A nanobody against the helical face of a tetratricopeptide repeat protein

The nanobody covered a largely helical surface of a tetratricopeptide repeat protein from Thermoprotei, where a hydrophobic patch of proline, valine, methionine and leucine lay beside lysines, acidic residues and an exposed tyrosine. Every structure and binding effect described here was computed, not measured.

Target: MEKNESLEEVKQLIDQGKTYYTEGKYSKAEIMYKQALEILKKKYGEHPDVVMVLKKLGLVYEDQGKHFDAENAYKQAQEILRKYSRSGSS

Starting nanobody: QVQLVESGGGLVQVGGSLRLSCVVSGSFPGDYIMGWYRQAPGKRREMVADIVGETYTEYAGSVKGRFTISRDNAKKTSYLQMNNVKPEDTGVYYCRLFPSSSYWGQGTQVTVSS

This is the structural model for those sequences.
């Protein structure tokens, strides 16, 4: 069941996470985004789609007051982004 | 040090358009995500739009189809094109660079009037 439905499941998890985040339900948003992240990492590895979910997770951590966790999420996103985009540095 | 300067805010009538700019200056290492956030009085900052690299954009549901984020990497500038503005779009608009929350601009006020 895992990989056959993975992209649709990711979309649903991200949408649910957005809804929870907007409602201030940060712990639930965190769970949704972490699940989406796990699926995306398995399917794509270090990819721009993973970067987007890491950013969302970082925002959730900020609103929970988990500033070190937020910083870690953002640094992971930047590491992946560095591999895919060099246009700003040339 | 990194500096972010927003510009382009002001008074705009309902249904109108406005274009915000954010210029990044100073030493910022590597690639980054550029984002636009807004804050209405008495509310927390909320995401409006983000752009990752040159191709991956995302919008808050309330602005999708009306706002467009873009970037010019040569000028280290992000743009937020605001079309068909609504009263709920009123607020201070901030640009932001990830990975750190300390990389925010000072904000530019957008006021939507009827």
């Amino acid at each position: 069941m895992e990989k056959n439905e993975s992209l649709e499941e990711v979309k649903q998890l991200i949408d649910q996470g957005k809804t929870y985040y907007t409602e201030g339900k940060y712990s639930k948003a965190e769970i949704m985004y972490k699940q989406a992240l796990e699926i995306l990492k398995k399917k794509y590895g270090e990819h721009p789609d993973v970067v987007m979910v890491l950013k969302k997770l970082g925002l959730v951590y900020e609103d929970q007051g988990k500033h070190f966790d937020a910083e870690n999420a953002y640094k992971q996103a930047q590491e992946i982004l560095r591999k895919y985009s060099r246009s700003g540095s040339s | 040090q990194v500096q972010l300067v927003e510009s382009g805010g002001g008074l705009v009538q309902v249904g109108g358009s406005l274009r915000l700019s954010c210029v990044v200056s100073g030493s910022f290492p590597g690639d980054y995500i550029m984002g636009w956030y807004r804050q209405a009085p008495g509310k927390r900052r909320e995401m409006v739009a983000d752009i990752v690299g040159e191709t991956y954009t995302e919008y808050a549901g309330s602005v999708k189809g009306r706002f467009t984020i873009s970037r010019d990497n040569a000028k280290k500038t992000s743009y937020l094109q605001m079309n068909n503005v609504k009263p709920e779009d009123t607020g201070v608009y901030y640009c932001r660079l990830f990975p750190s929350s300390s990389y925010w601009g000072q904000g530019t006020q957008v006021t939507v009037s009827s």

Numbering runs sequentially along each chain, and residues belong to the binder unless called the target's. Initially, Ile33 in CDR1 and Val52 and Tyr56 in CDR2 covered the hydrophobic patch, while Phe98 in CDR3 rested on target Lys55, Leu59 and Tyr74. Salt bridges joined Asp50 to target Lys55, Glu58 to target Lys18 and Lys56, Arg96 to target Glu62, and framework Arg44 to target Asp63.

The first mutant combined p.Gly53Met in CDR2 with p.Pro99Tyr, p.Ser100Gly and p.Ser101Arg in CDR3. Pro99 had lain against target Tyr74, Lys75 and Gln78; the others made little contact. It came out ahead in the prediction and became the baseline. The pose shifted, Met53 reached target Pro48, Leu81 and Tyr84, and target Gln78 met both Tyr99 and, through a hydrogen bond, the Gly100 backbone. Either loop could have supplied the gain.

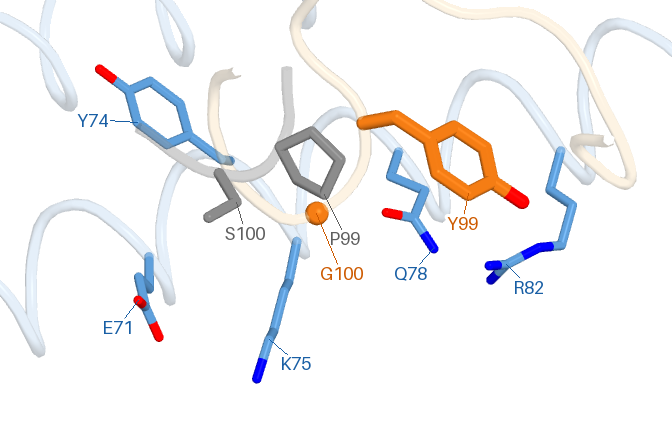
Changes p.Pro99Tyr and p.Ser100Gly near target Tyr74 and Gln78, with old side chains gray, new ones orange and target residues blue. The close-ups each come from a single predicted structure, whose polar contacts are dashed; some don't hold up in repeat predictions, and the text doesn't count them.

Next came p.Pro29Phe, p.Gly30Ile, p.Asp31His and p.Tyr99Asp. The three CDR1 residues had skimmed target Leu81, Arg82 and Ser85, while Tyr99 leaned on target Gln78. This mutant was far less likely to bind, by the model, and had no reliable placement to explain why.

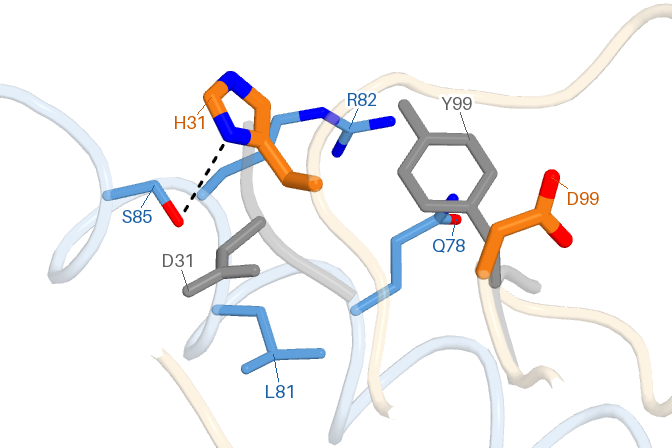
Changes p.Asp31His and p.Tyr99Asp near target Gln78 and Leu81.

The pair p.Pro29Ser and p.Met53Thr replaced a proline grazing target Arg82 and the methionine on the hydrophobic patch. It was predicted to be neutral and was not kept. Thr53 only brushed target Leu81, but Val52 gained packing against target Val51 and Met52, perhaps compensating.

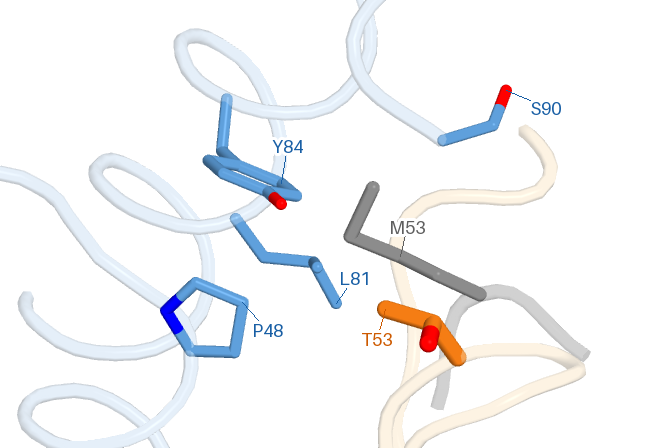
Change p.Met53Thr near target Pro48, Leu81 and Tyr84.

Another mutant carried p.Asp50Tyr, p.Met53Tyr, p.Tyr56Asn and p.Phe98Gln. Asp50 and Phe98 had engaged target Lys55, and Met53 and Tyr56 target Pro48. The modelled interaction became much weaker, with no dependable pose. Removing a salt bridge and two packed rings together was plausibly too costly.

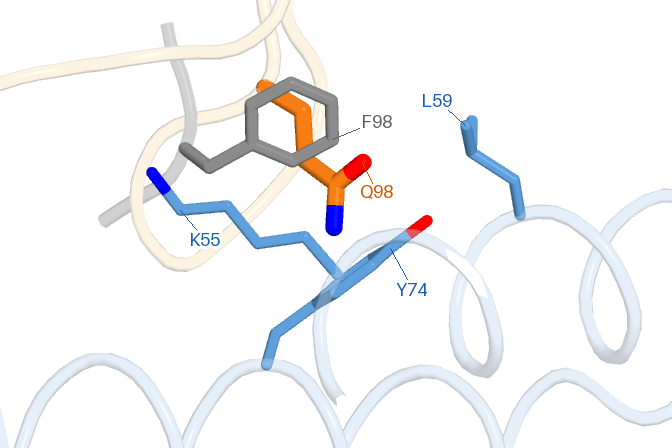
Change p.Phe98Gln near target Lys55, Leu59 and Tyr74.

Then p.Pro29Ser returned alongside p.Phe98Trp, which enlarged the ring lying on target Lys55, Leu59 and Tyr74. The pair was expected to enhance affinity and entered the baseline. Trp98 lay against target Lys55 and Tyr74, Val52 picked up target Val51 and Met52, and Ser29 made no lasting contact. The broad indole may suit the lysine's aliphatic stem and the neighbouring ring, though it was never tested alone.

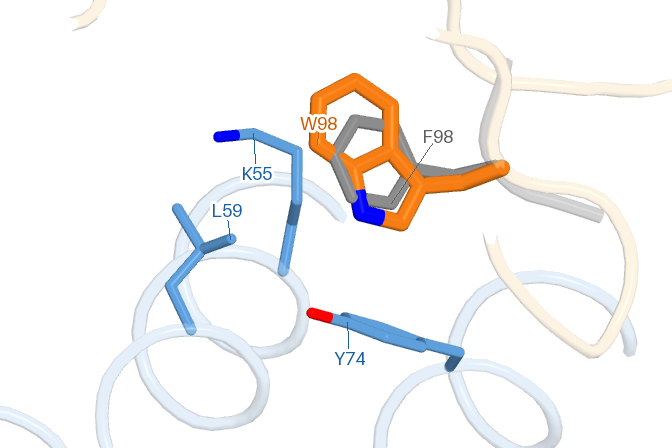
Change p.Phe98Trp near target Lys55, Leu59 and Tyr74.

The changes p.Ile33Val, p.Trp98Gln, p.Tyr99Ser and p.Gly100Thr altered residues touching target Val51, Lys55, Tyr74 and Gln78. The mutant came out behind in the prediction. Gln98 kept the tryptophan's partners, but Val33 no longer reached target Val51, and the hydrogen bond at 100 and the Arg96 salt bridge disappeared. These losses probably outweighed new framework contacts.

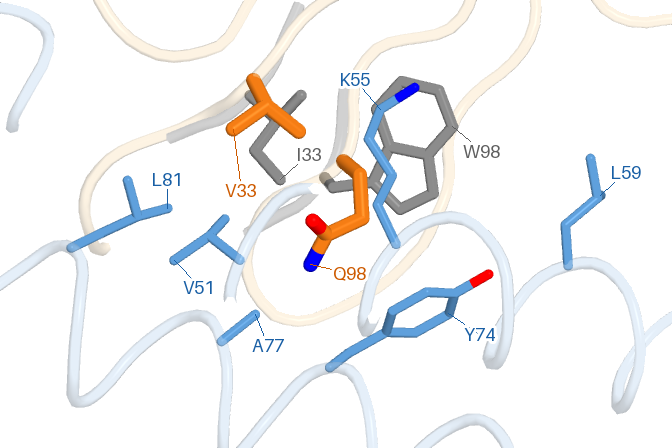
Changes p.Trp98Gln and p.Ile33Val near target Val51, Lys55 and Tyr74.

Charges arrived with p.Ile33Lys, p.Tyr56Lys, p.Gly100Glu and p.Ser102Asp. Ile33 had touched target Val51 and Lys55, Tyr56 target Pro48, and Gly100 target Gln78; Ser102 was peripheral. The set was predicted to be strongly deleterious. No trustworthy pose emerged, but a lysine beside target Lys55 might be repelled.

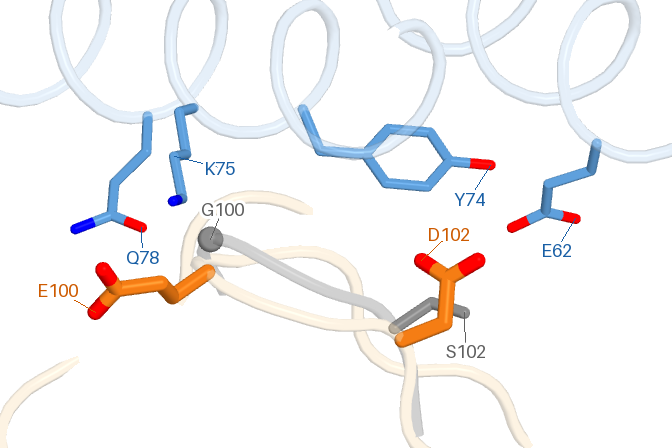
Changes p.Gly100Glu and p.Ser102Asp, overlaid on the baseline pose, near target Glu62, Tyr74 and Gln78.

In CDR2, p.Val52Ser and p.Met53Tyr replaced side chains covering target Val51, Met52, Leu81 and Tyr84. They were expected to reduce affinity sharply, and the binder could not be placed reliably. Serine would likely cover this greasy patch poorly, and tyrosine may have been too bulky.

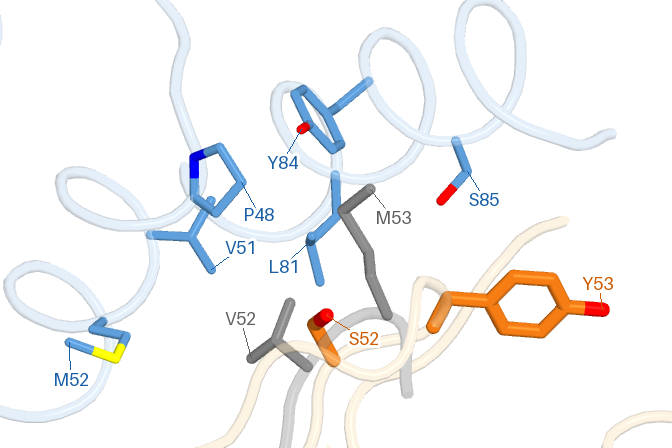
Changes p.Val52Ser and p.Met53Tyr near target Val51, Met52 and Leu81.

The following mutant combined p.Asp31Asn, p.Tyr56Trp, p.Trp98Gly and p.Ser102Ala. Asp31 had rested on target Leu81, Tyr56 on target Pro48, and Trp98 on target Lys55 and Tyr74, with Ser102 nearby. It fell far behind in the prediction. Its pose was uncertain, though losing the whole indole is a natural suspect.

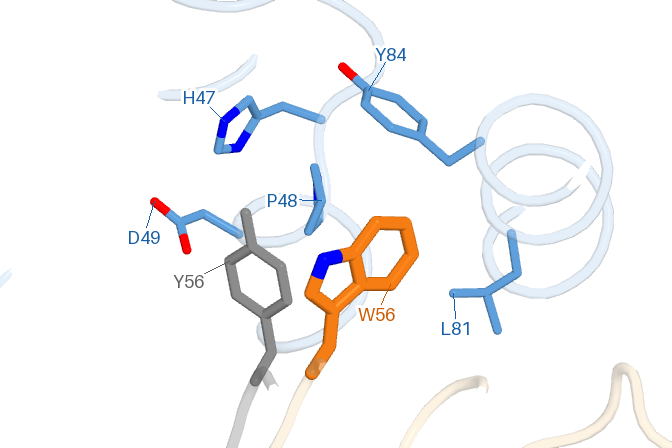
Change p.Tyr56Trp near target Pro48 and Asp49.

With p.Met53Phe, p.Thr57Phe, p.Gly100Leu and p.Ser102Phe, four side chains grew. Met53 had contacted target Leu81 and Tyr84, and Gly100 target Gln78; the others touched little or nothing. The modelled interaction weakened greatly. Phe53 and Phe102 added packing and Leu100 kept the backbone hydrogen bond, but Val52, Trp98 and Tyr99 each lost packing, suggesting that the extra bulk displaced them.

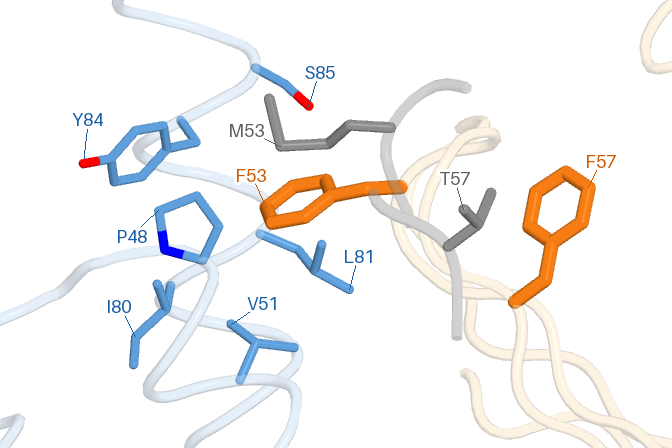
Changes p.Met53Phe and p.Thr57Phe with target Pro48, Val51, Leu81 and Tyr84.

Next, p.Asp31His and p.Val52Trp changed two neighbours of target Leu81, the valine also touching target Val51 and Met52. This mutant was much less likely to bind, by the model. Yet Trp52 kept those partners and hydrogen-bonded to the backbone of target Pro48, while His31 bonded to target Ser85. The contacts did not explain the result.

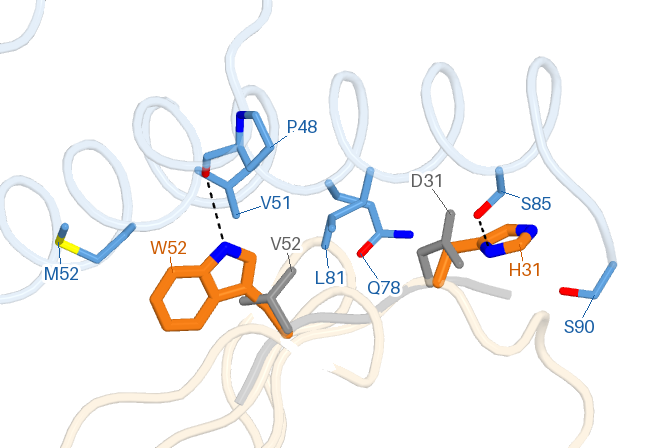
Changes p.Val52Trp and p.Asp31His near target Pro48, Leu81 and Ser85.

The pair p.Asp31Thr and p.Met53Asn also replaced residues on target Leu81, and was predicted to be highly deleterious. Thr31 gained hydrogen bonds to target Gln78 and Ser85, but Asn53 made no stable contact, and Ile33 and Val52 both left target Val51. Asparagine may be too polar here, whereas the tolerated threonine at least offered a methyl group.

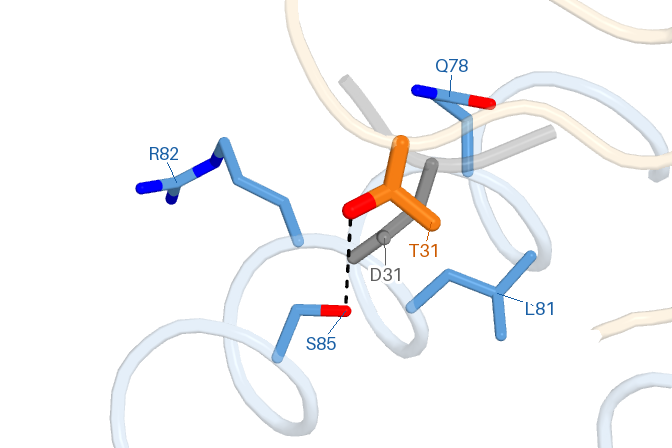
Change p.Asp31Thr near target Gln78, Leu81 and Ser85.

Then p.Ile33Ser and p.Gly100Arg replaced the isoleucine on target Val51 and Lys55 and the glycine bonded to target Gln78. They were expected to reduce affinity. Ser33 hydrogen-bonded to target Lys55 but lost target Val51, while the backbone bond at 100 and the Arg96 salt bridge vanished. The new polar contacts apparently did not compensate.

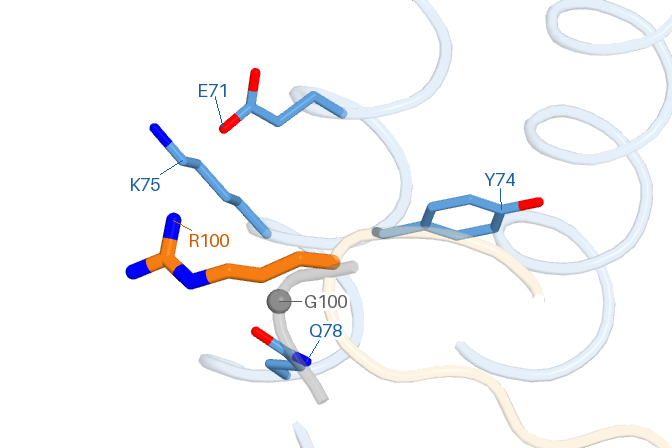
Change p.Gly100Arg near target Tyr74 and Gln78.

The changes p.Tyr56Ser and p.Gly100Asp affected contacts with target Pro48 and Gln78, respectively. The mutant came out far behind in the prediction. Both new residues merely grazed the target, so lost ring packing and the lost backbone bond probably shared the blame.

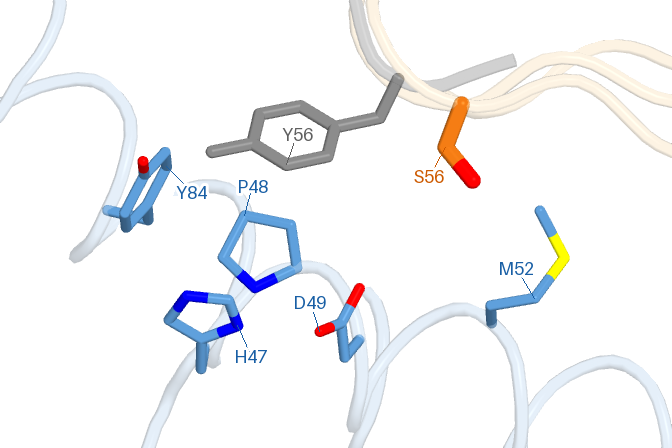
Change p.Tyr56Ser near target Pro48, Asp49 and Met52.

With p.Asp50Gln and p.Tyr56His, the partners of target Lys55 and Pro48 changed. The modelled interaction became far weaker, leaving no credible pose. Glutamine cannot form the salt bridge, and histidine offers a smaller, more polar ring; either could have mattered.

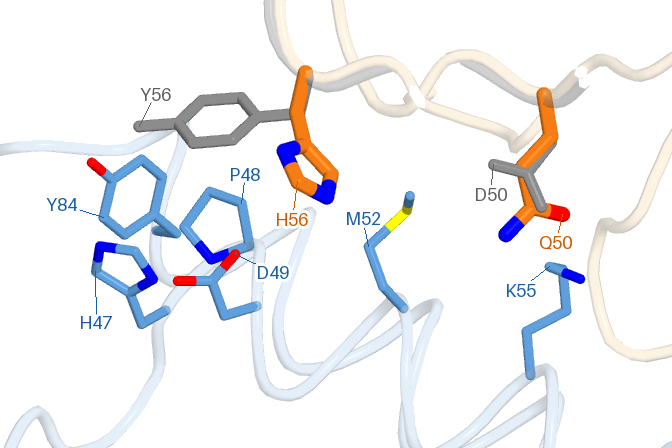
Changes p.Tyr56His and p.Asp50Gln, overlaid on the baseline pose, near target Pro48 and Lys55.

Another mutant joined p.Asp31Pro, p.Tyr32Asn, p.Gly100Ile and p.Arg101Tyr. The CDR1 pair had bordered target Leu81, and the CDR3 pair target Gln78 and Tyr74. A large loss of affinity was predicted, with no settled pose. Adding proline and removing glycine may have distorted both loops.

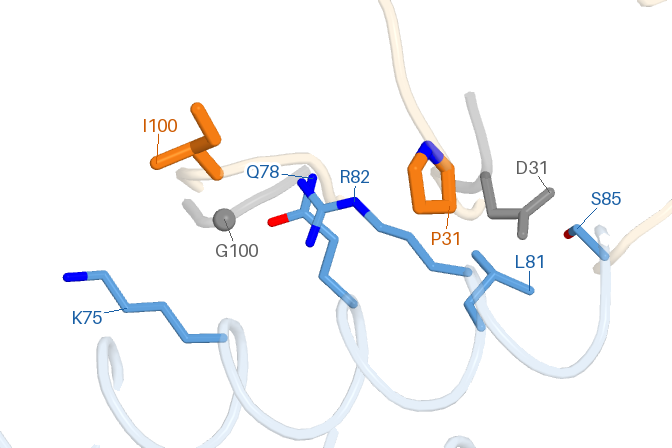
Changes p.Asp31Pro and p.Gly100Ile near target Gln78 and Leu81.

The pair p.Gly30Asp and p.Met53Ile replaced a glycine without lasting contacts and the methionine on target Leu81 and Tyr84. It was predicted to be beneficial and was kept. Ile53 settled on target Pro48 and Asp30 brushed target Leu81, while new hydrogen bonds linked Asp31 to target Gln78 and Tyr56 to target Asp49. The gain may have come from better seating of these neighbours.

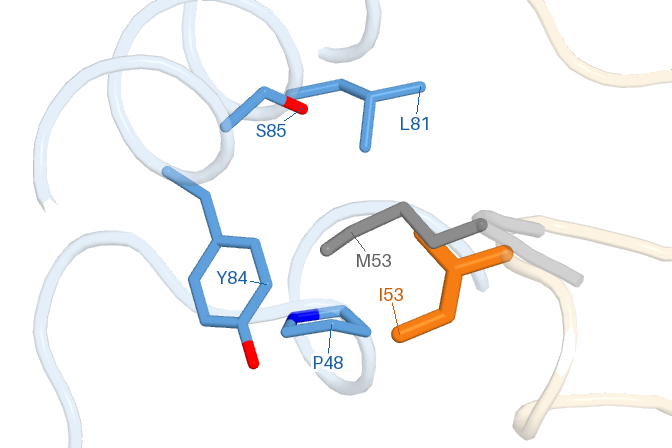
Change p.Met53Ile near target Pro48, Leu81 and Tyr84.

That mutant was the best overall, far ahead of the start in the prediction, with a moderately confident interface. It carried p.Pro29Ser, p.Gly30Asp, p.Gly53Ile, p.Phe98Trp, p.Pro99Tyr, p.Ser100Gly and p.Ser101Arg.

Final nanobody: QVQLVESGGGLVQVGGSLRLSCVVSGSFSDDYIMGWYRQAPGKRREMVADIVIETYTEYAGSVKGRFTISRDNAKKTSYLQMNNVKPEDTGVYYCRLWYGRSYWGQGTQVTVSS

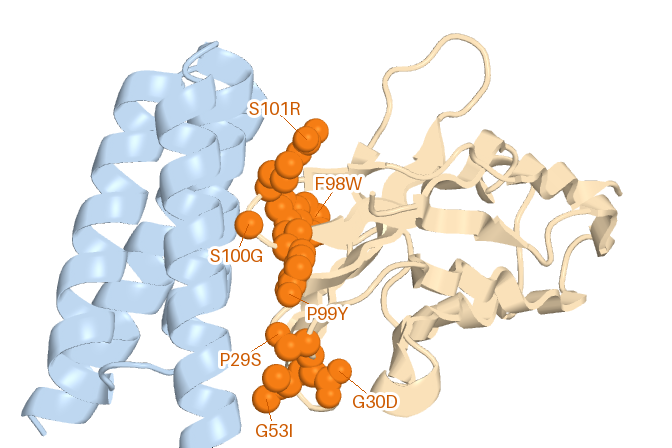
The final complex, with the target pale blue, the binder pale orange and side chains differing from the start as orange spheres.

The predictions favored medium-sized aliphatic side chains at 33, 52 and 53 over target Pro48, Val51, Met52 and Leu81, with Tyr56 beside target Pro48 and Asp49. In CDR3 they favored a large aromatic at 98 against target Lys55 and Tyr74, and Tyr99 and Gly100 at target Gln78. The best design also kept complementary charges: Asp50 and Glu58 facing target lysines, and Arg96 facing target Glu62.

They disfavored mutants with aromatics at 52 or 53, a shortened or polar residue at 33, no ring at 98, or any replacement of Asp50, Tyr56 or Gly100. Because changes always came in groups, these preferences remain inferences, and extra contacts alone did not guarantee stronger predicted binding.